# Redesigning a minibinder against a Pseudomonadota cytoplasmic protein

The target was a cytoplasmic protein from Pseudomonadota.

Target sequence: MPIFRLTIRHDDQLLGHFESDLPAALQAIRKIAASLSASGYSLDLLVAHSERRLLETGPDGVRMISREPLFAPAPLEQYLDSAP

Starting minibinder: MVRAVYRRFRLKGGGYLYVKIALRPSPRRDRRVRYTLHLRIGSIRFRFVMDMPSSRFRRRYLRLFRMVLEALAEVLEEEYGVSVSEVLELFEEV

All structures and outcomes below were computed rather than measured, so they are plausible but unverified predictions.

## R32F/F46M

Computationally, the candidate carrying R32F/F46M bound comparably to its parent, the starting design, which was kept. On binder strand 4, F46 had rested against the target's F18, S20 and L22, whereas methionine reached only S20. Position 32, on strand 3, made no lasting contact either way. New contacts between binder R28 and target L14 may have offset the loss.

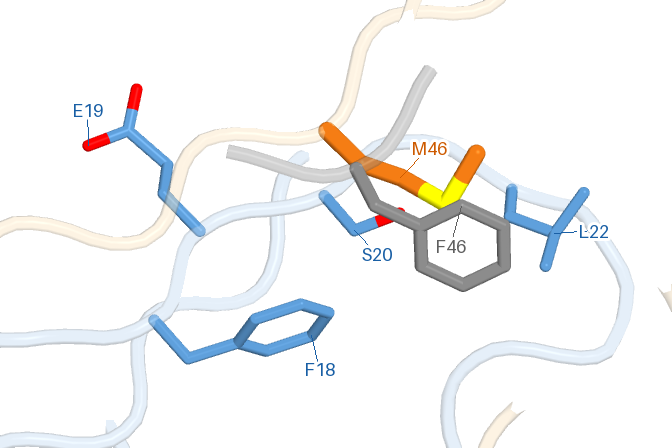
F46M beside target F18, E19, S20 and L22, with the old side chain gray, the new one orange and the target's residues blue. The close-ups each come from a single predicted structure, whose polar contacts are dashed; the discussion ignores those that don't recur across predictions.

## F48L/M50Q

Relative to the parent, F48L/M50Q was predicted to bind worse. Leucine at binder position 48 left target F18 for L15 and G16, while the polar Q50 only grazed target L15, where methionine had packed. The binder shifted, and its R47 and V49 lost their backbone hydrogen bonds to target E19 and H17, suggesting that the paired strands had slipped.

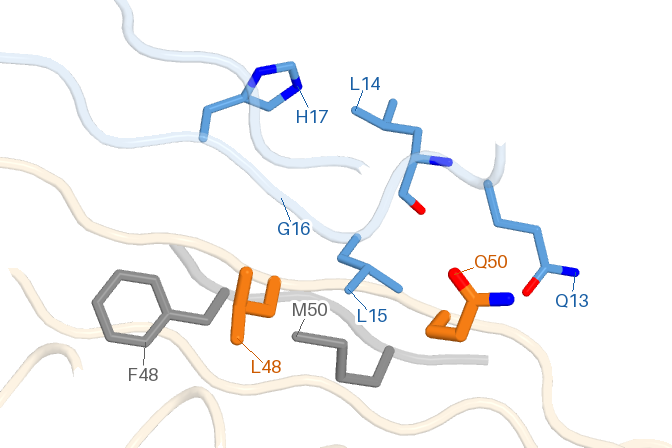
F48L/M50Q near target Q13 through H17, with the old binder laid onto the new pose.

## R47L/M50R

The R47L/M50R variant was expected to show weaker binding than the parent. Leucine could not keep R47's salt bridge to target E19, and its backbone paired with target H17 instead. Binder R50 bonded to the backbone of target L14 rather than packing against L15. Strand 4 again appeared to have slid out of register.

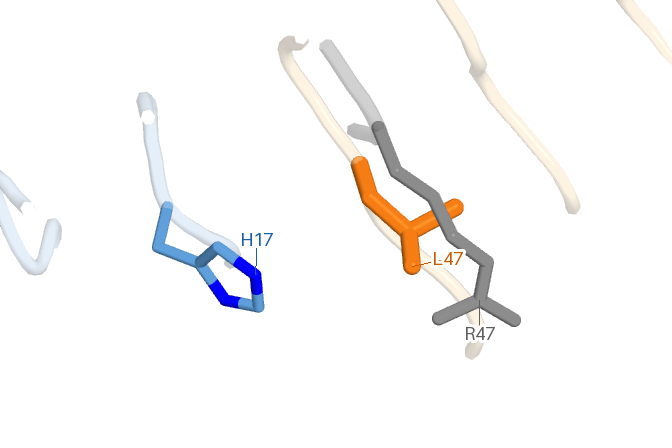
R47L beside target H17, with the old binder overlaid on the new pose.

## I41M

Against the target, I41M made for a better binder in the predictions, and this candidate became the parent. Neither isoleucine nor methionine at this strand 3 position touched the target consistently, so the contacts did not explain the gain.

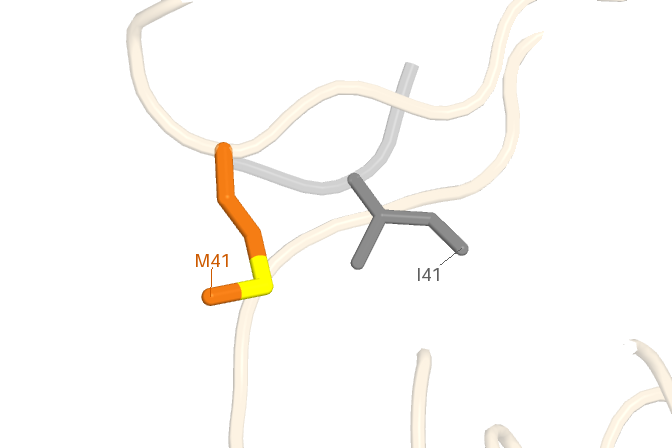
I41M with the old binder overlaid on the new pose and no target residue close enough to draw.

## L64F

With L64F made, the binder was predicted to bind worse than its new parent. From binder helix 1, L64 had nestled among the target's I8, L15, L36 and Y41, spanning strand and helix. Phenylalanine retained only L36, suggesting that a rigid, flat ring fitted this hydrophobic pocket poorly.

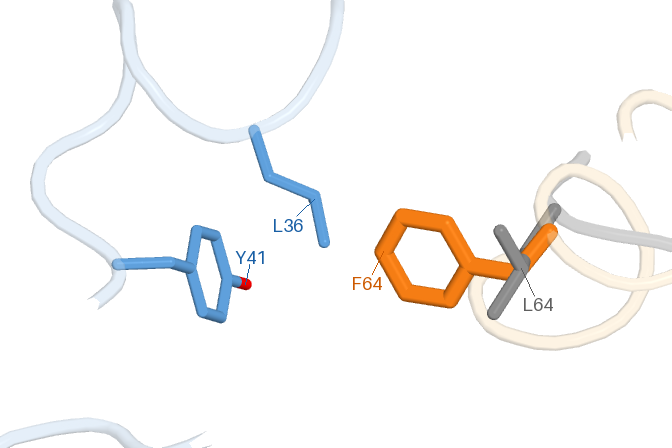
L64F near target L36 and Y41, with the old binder superimposed on the new pose.

## L72Q

In the calculations, the L72Q candidate bound less favorably than the parent. Farther along helix 1, leucine had contacted the target's F18, A28 and I32. Glutamine met target L22 instead, and the binder moved. A polar amide was probably a poor partner for that greasy patch.

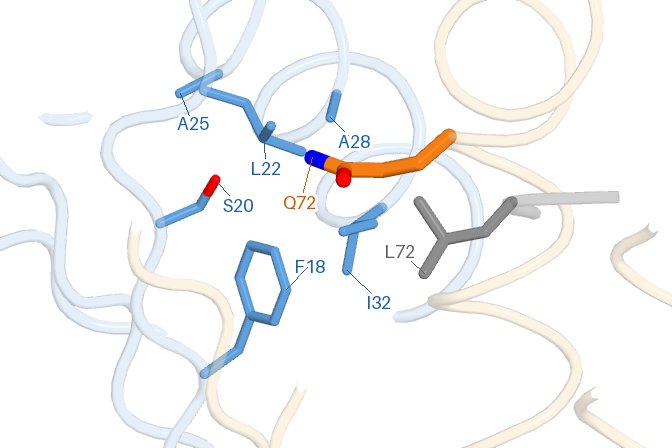
L72Q among target F18, S20, L22, A25, A28 and I32.

## L64W

Compared with the parent, L64W was predicted to bind far worse. No reliable bound arrangement emerged, so the new contacts could not be read. Tryptophan may simply have been too large for the space between target I8, L15, L36 and Y41, consistent with the phenylalanine result.

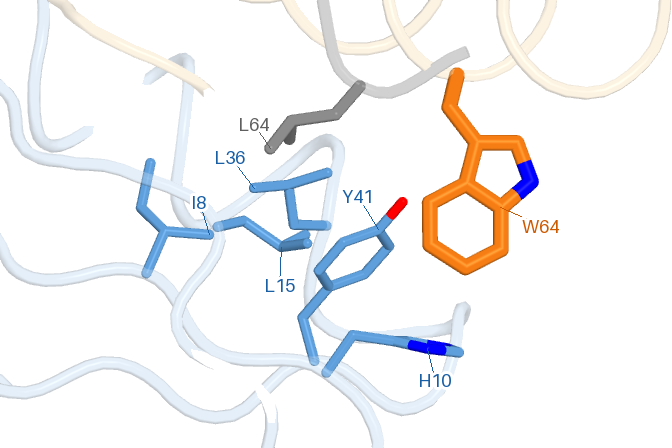
L64W with target I8, H10, L15, L36 and Y41.

## V68I/A71L

The V68I/A71L variant was expected to bind much more weakly than the parent. Both original helix 1 residues had sat against target I32, with A71 also touching target K31. The candidate could not be placed with confidence. Larger side chains may have crowded the facing helices, though neither substitution was tested alone.

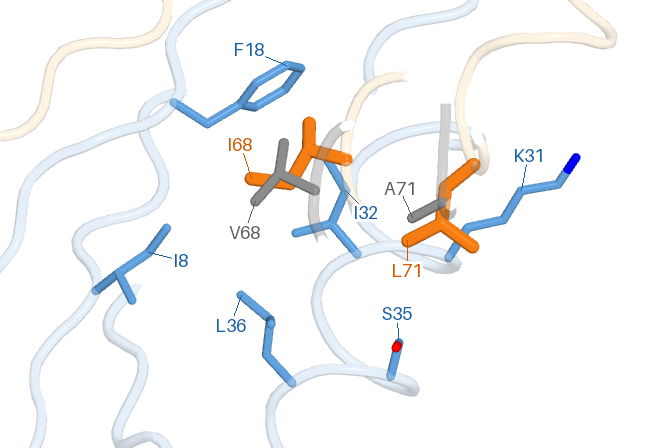
V68I/A71L with target I8, F18, K31, I32, S35 and L36.

## M67K

M67K made for an essentially unchanged binder in the model, and the parent stayed. On helix 1, lysine kept methionine's contact with target L36 but lost the one with Y41. Its long hydrocarbon stem could plausibly do part of methionine's job despite the charged tip.

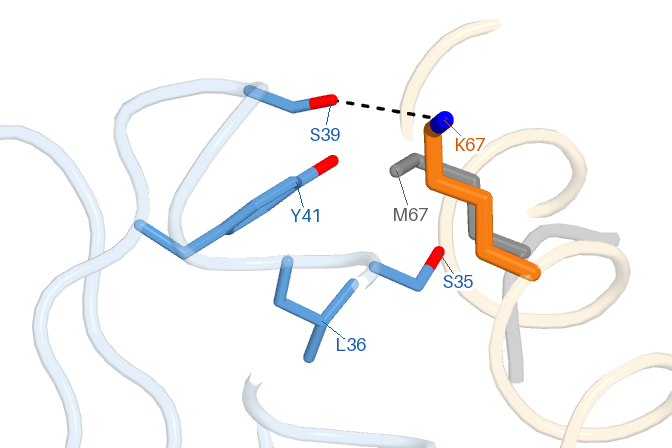
M67K beside target S35, L36, S39 and Y41.

## F48V/V49H

Once F48V/V49H was introduced, predicted binding was far worse than the parent's. Binder F48 had lain against target H17 and F18, but valine met L15. The backbone at binder position 49 likewise switched from target H17 to L15, and binder R47 lost its backbone pairing with target E19. As with F48L/M50Q, losing the ring coincided with disrupted strand pairing, although a second substitution again clouded the cause.

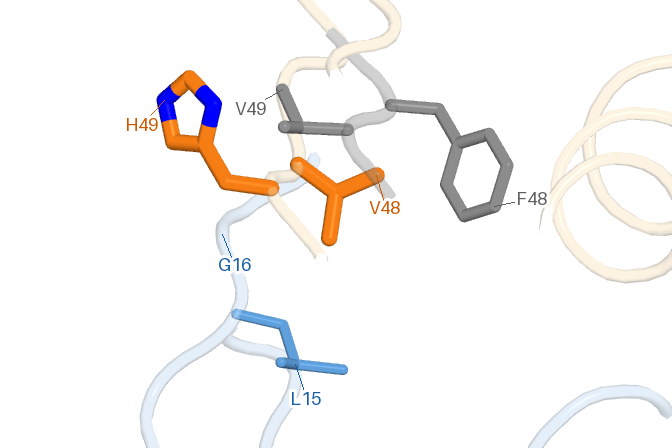
F48V/V49H near target L15 and G16, with the old binder laid onto the new pose.

## L64K

Computationally, the binder carrying L64K bound much less favorably than the parent. Lysine kept target L15, reached H10 and formed a backbone hydrogen bond with Y41, but gave up leucine's packing against I8, L36 and Y41 as the binder repositioned. The pocket seemed to suit a charge no better than a bulky ring.

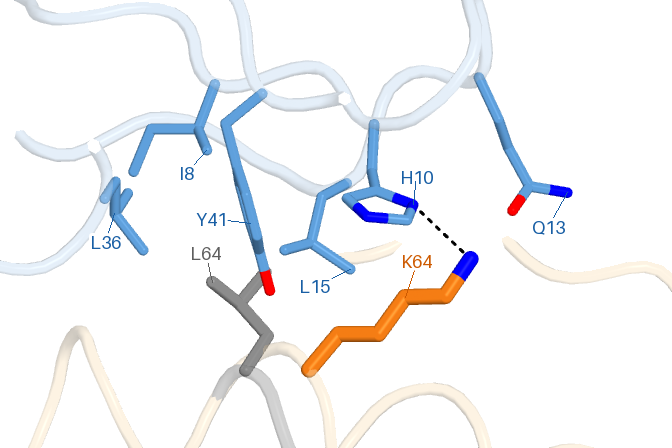
L64K among target I8, H10, Q13, L15, L36 and Y41.

## R47K/R60I

Relative to the parent, R47K/R60I was modelled as binding far worse. Binder K47 preserved the backbone pairing with target E19 but not the salt bridge, despite keeping the positive charge. On helix 1, R60 had brushed target Q13 and Y41, while isoleucine found no stable partner. The binder also shifted, and its L64 lost target I8 and L15. Either substitution could have been responsible.

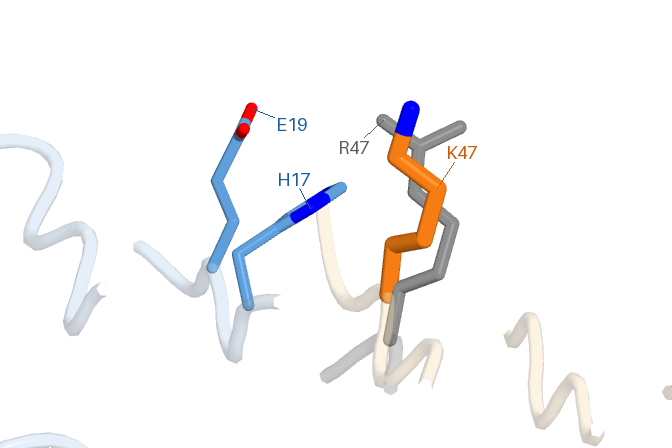
R47K beside target H17 and E19.

## Y61S

The Y61S variant was expected to show weaker binding than the parent. Tyrosine on helix 1 had leaned against target L15, and serine was presumably too short to reach it. Binder L64 also lost contact with target I8, hinting that the tyrosine helped seat this part of the helix.

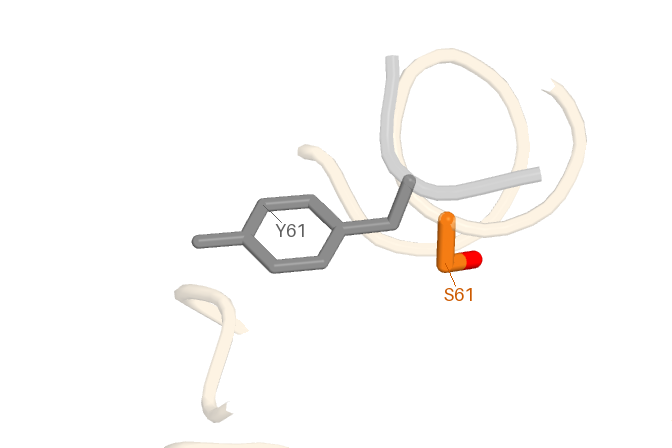
Y61S with the old binder overlaid on the new pose and no target residue within drawing range.

## M50I/R63E

Against the target, M50I/R63E made for a worse predicted binder than the parent. Binder position 50 only skimmed target L15 and G16 before and after, while glutamate on helix 1 lost R63's faint contact with target Y41. The cost may have been indirect, since binder L64 came away from target I8 and L15, and binder R45 lost its backbone hydrogen bond to target S20.

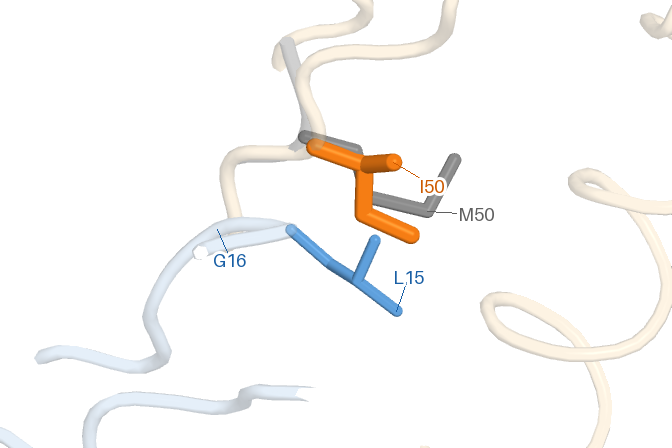
M50I next to target L15 and G16.

## R45M/Y61W

With R45M/Y61W in place, the binder was predicted to bind far worse than the parent. On strand 4, M45 lost the backbone hydrogen bond to target S20 and only grazed E19. Tryptophan at binder position 61, like serine before it, failed to hold target L15. That site may have needed tyrosine's particular shape, though this pair did not isolate the effect.

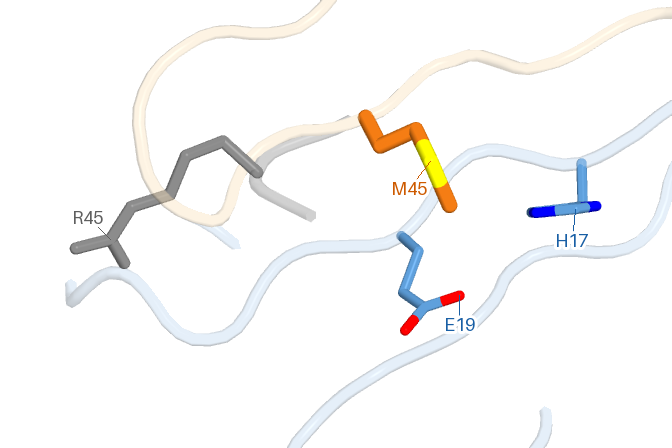
R45M near target H17 and E19, with the old binder superimposed on the new pose.

## R45E/P53K

In the calculations, R45E/P53K bound comparably to the parent and was not carried forward. Binder E45 retained the hydrogen bond to target S20 despite the charge reversal, as a backbone interaction can. Farther along strand 4, lysine made only glancing contact with target Q13, just as proline had. Keeping the backbone in place seemed to matter more at position 45 than charge did.

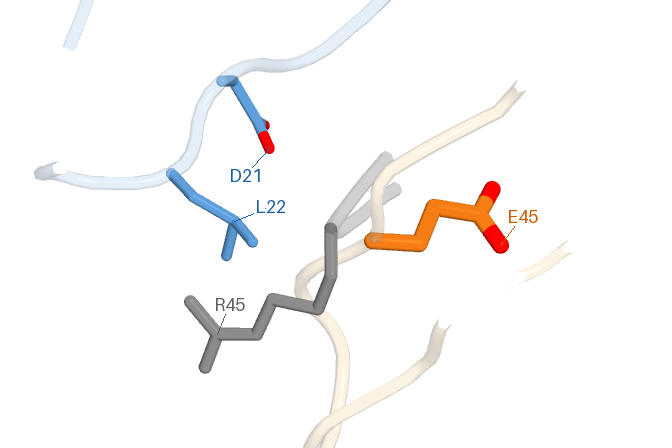
R45E beside target D21 and L22.

## I44G/R60L

Relative to the parent, I44G/R60L was predicted to bind far better, and it became the new parent with I41M retained. Where binder R60 had merely brushed the target, leucine settled against the rings of target H10 and Y41, plausibly extending the hydrophobic patch around binder L64. Isoleucine, tried alongside R47K, had not done so, so shape may have mattered too.

On strand 4, G44 lay lightly against the target's D21 and L22 loop. Binder M41 now reached target L22, and binder F46 gained target A24 and A28. Removing a side chain may have let this end sit closer, but the credit could not be divided between the substitutions.

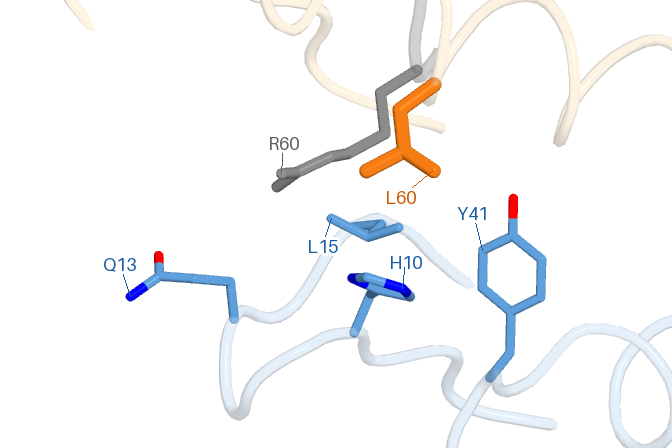
R60L among target H10, Q13, L15 and Y41.

## M67R

The M67R variant was expected to bind on par with the parent, which was kept. Methionine had rested on the target helix at S35, L36 and S39. Arginine still touched L36 and formed hydrogen bonds to S39 and the S35 backbone, apparently an even trade of packing for polar contacts.

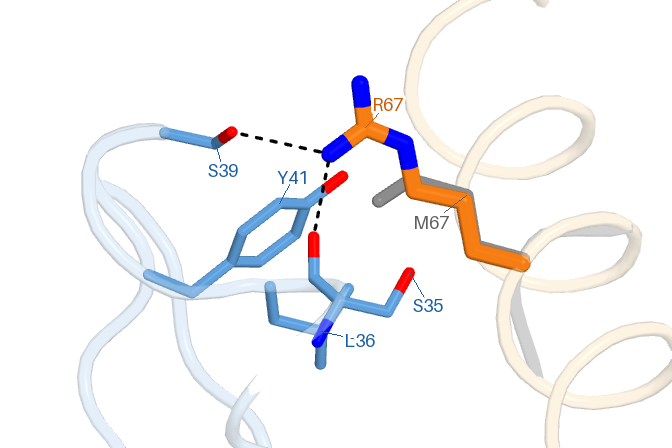
M67R beside target S35, L36, S39 and Y41.

## The final design: I41M/I44G/R60L

The best design carried I41M/I44G/R60L. It was predicted to bind far better than the starting design, with a confidently modelled interface.

Final sequence: MVRAVYRRFRLKGGGYLYVKIALRPSPRRDRRVRYTLHLRMGSGRFRFVMDMPSSRFRRLYLRLFRMVLEALAEVLEEEYGVSVSEVLELFEEV

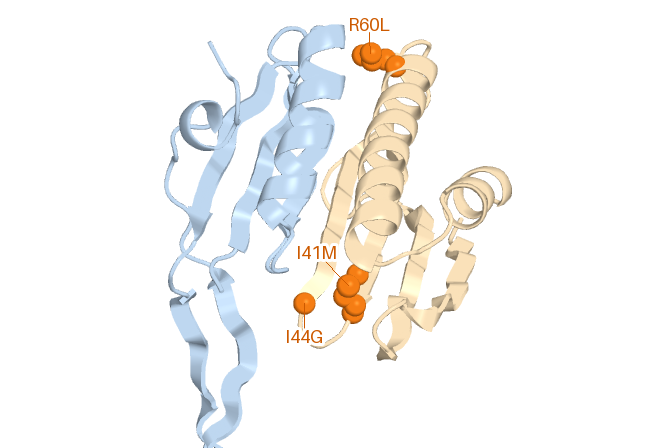
The whole final complex, with the target pale blue, the binder pale orange and the side chains changed by I41M/I44G/R60L as orange spheres.

## What this target wants from a binder

The predictions favored a binder strand paired in register with the target's edge, through backbone hydrogen bonds from binder R45, R47 and V49 to the target's stretch from H17 to D21. The best design kept arginine at 47 for its salt bridge to target E19, and aromatic F46 and F48 against target F18. Paired substitutions that replaced binder R47 or F48 all fared worse, while methionine at 46 was tolerated in its pair.

On binder helix 1, they favored closely fitting, largely nonpolar side chains: leucine at 64 in the pocket of target I8, L15, L36 and Y41, tyrosine at 61 over target L15, leucine at 72 against target F18 and I32, and small residues at 68 and 71 facing target I32. Binder E74 and E78 formed salt bridges to target K31, though neither was varied. Leucine at 60 together with glycine at 44 gave the largest predicted gain, and methionine at 41 also helped.

Binder position 67 accepted long, positively charged side chains. The predictions argued against rings or lysine at 64, glutamine at 72, serine at 61, enlarging 68 and 71 together, and changes that pulled the strands out of register.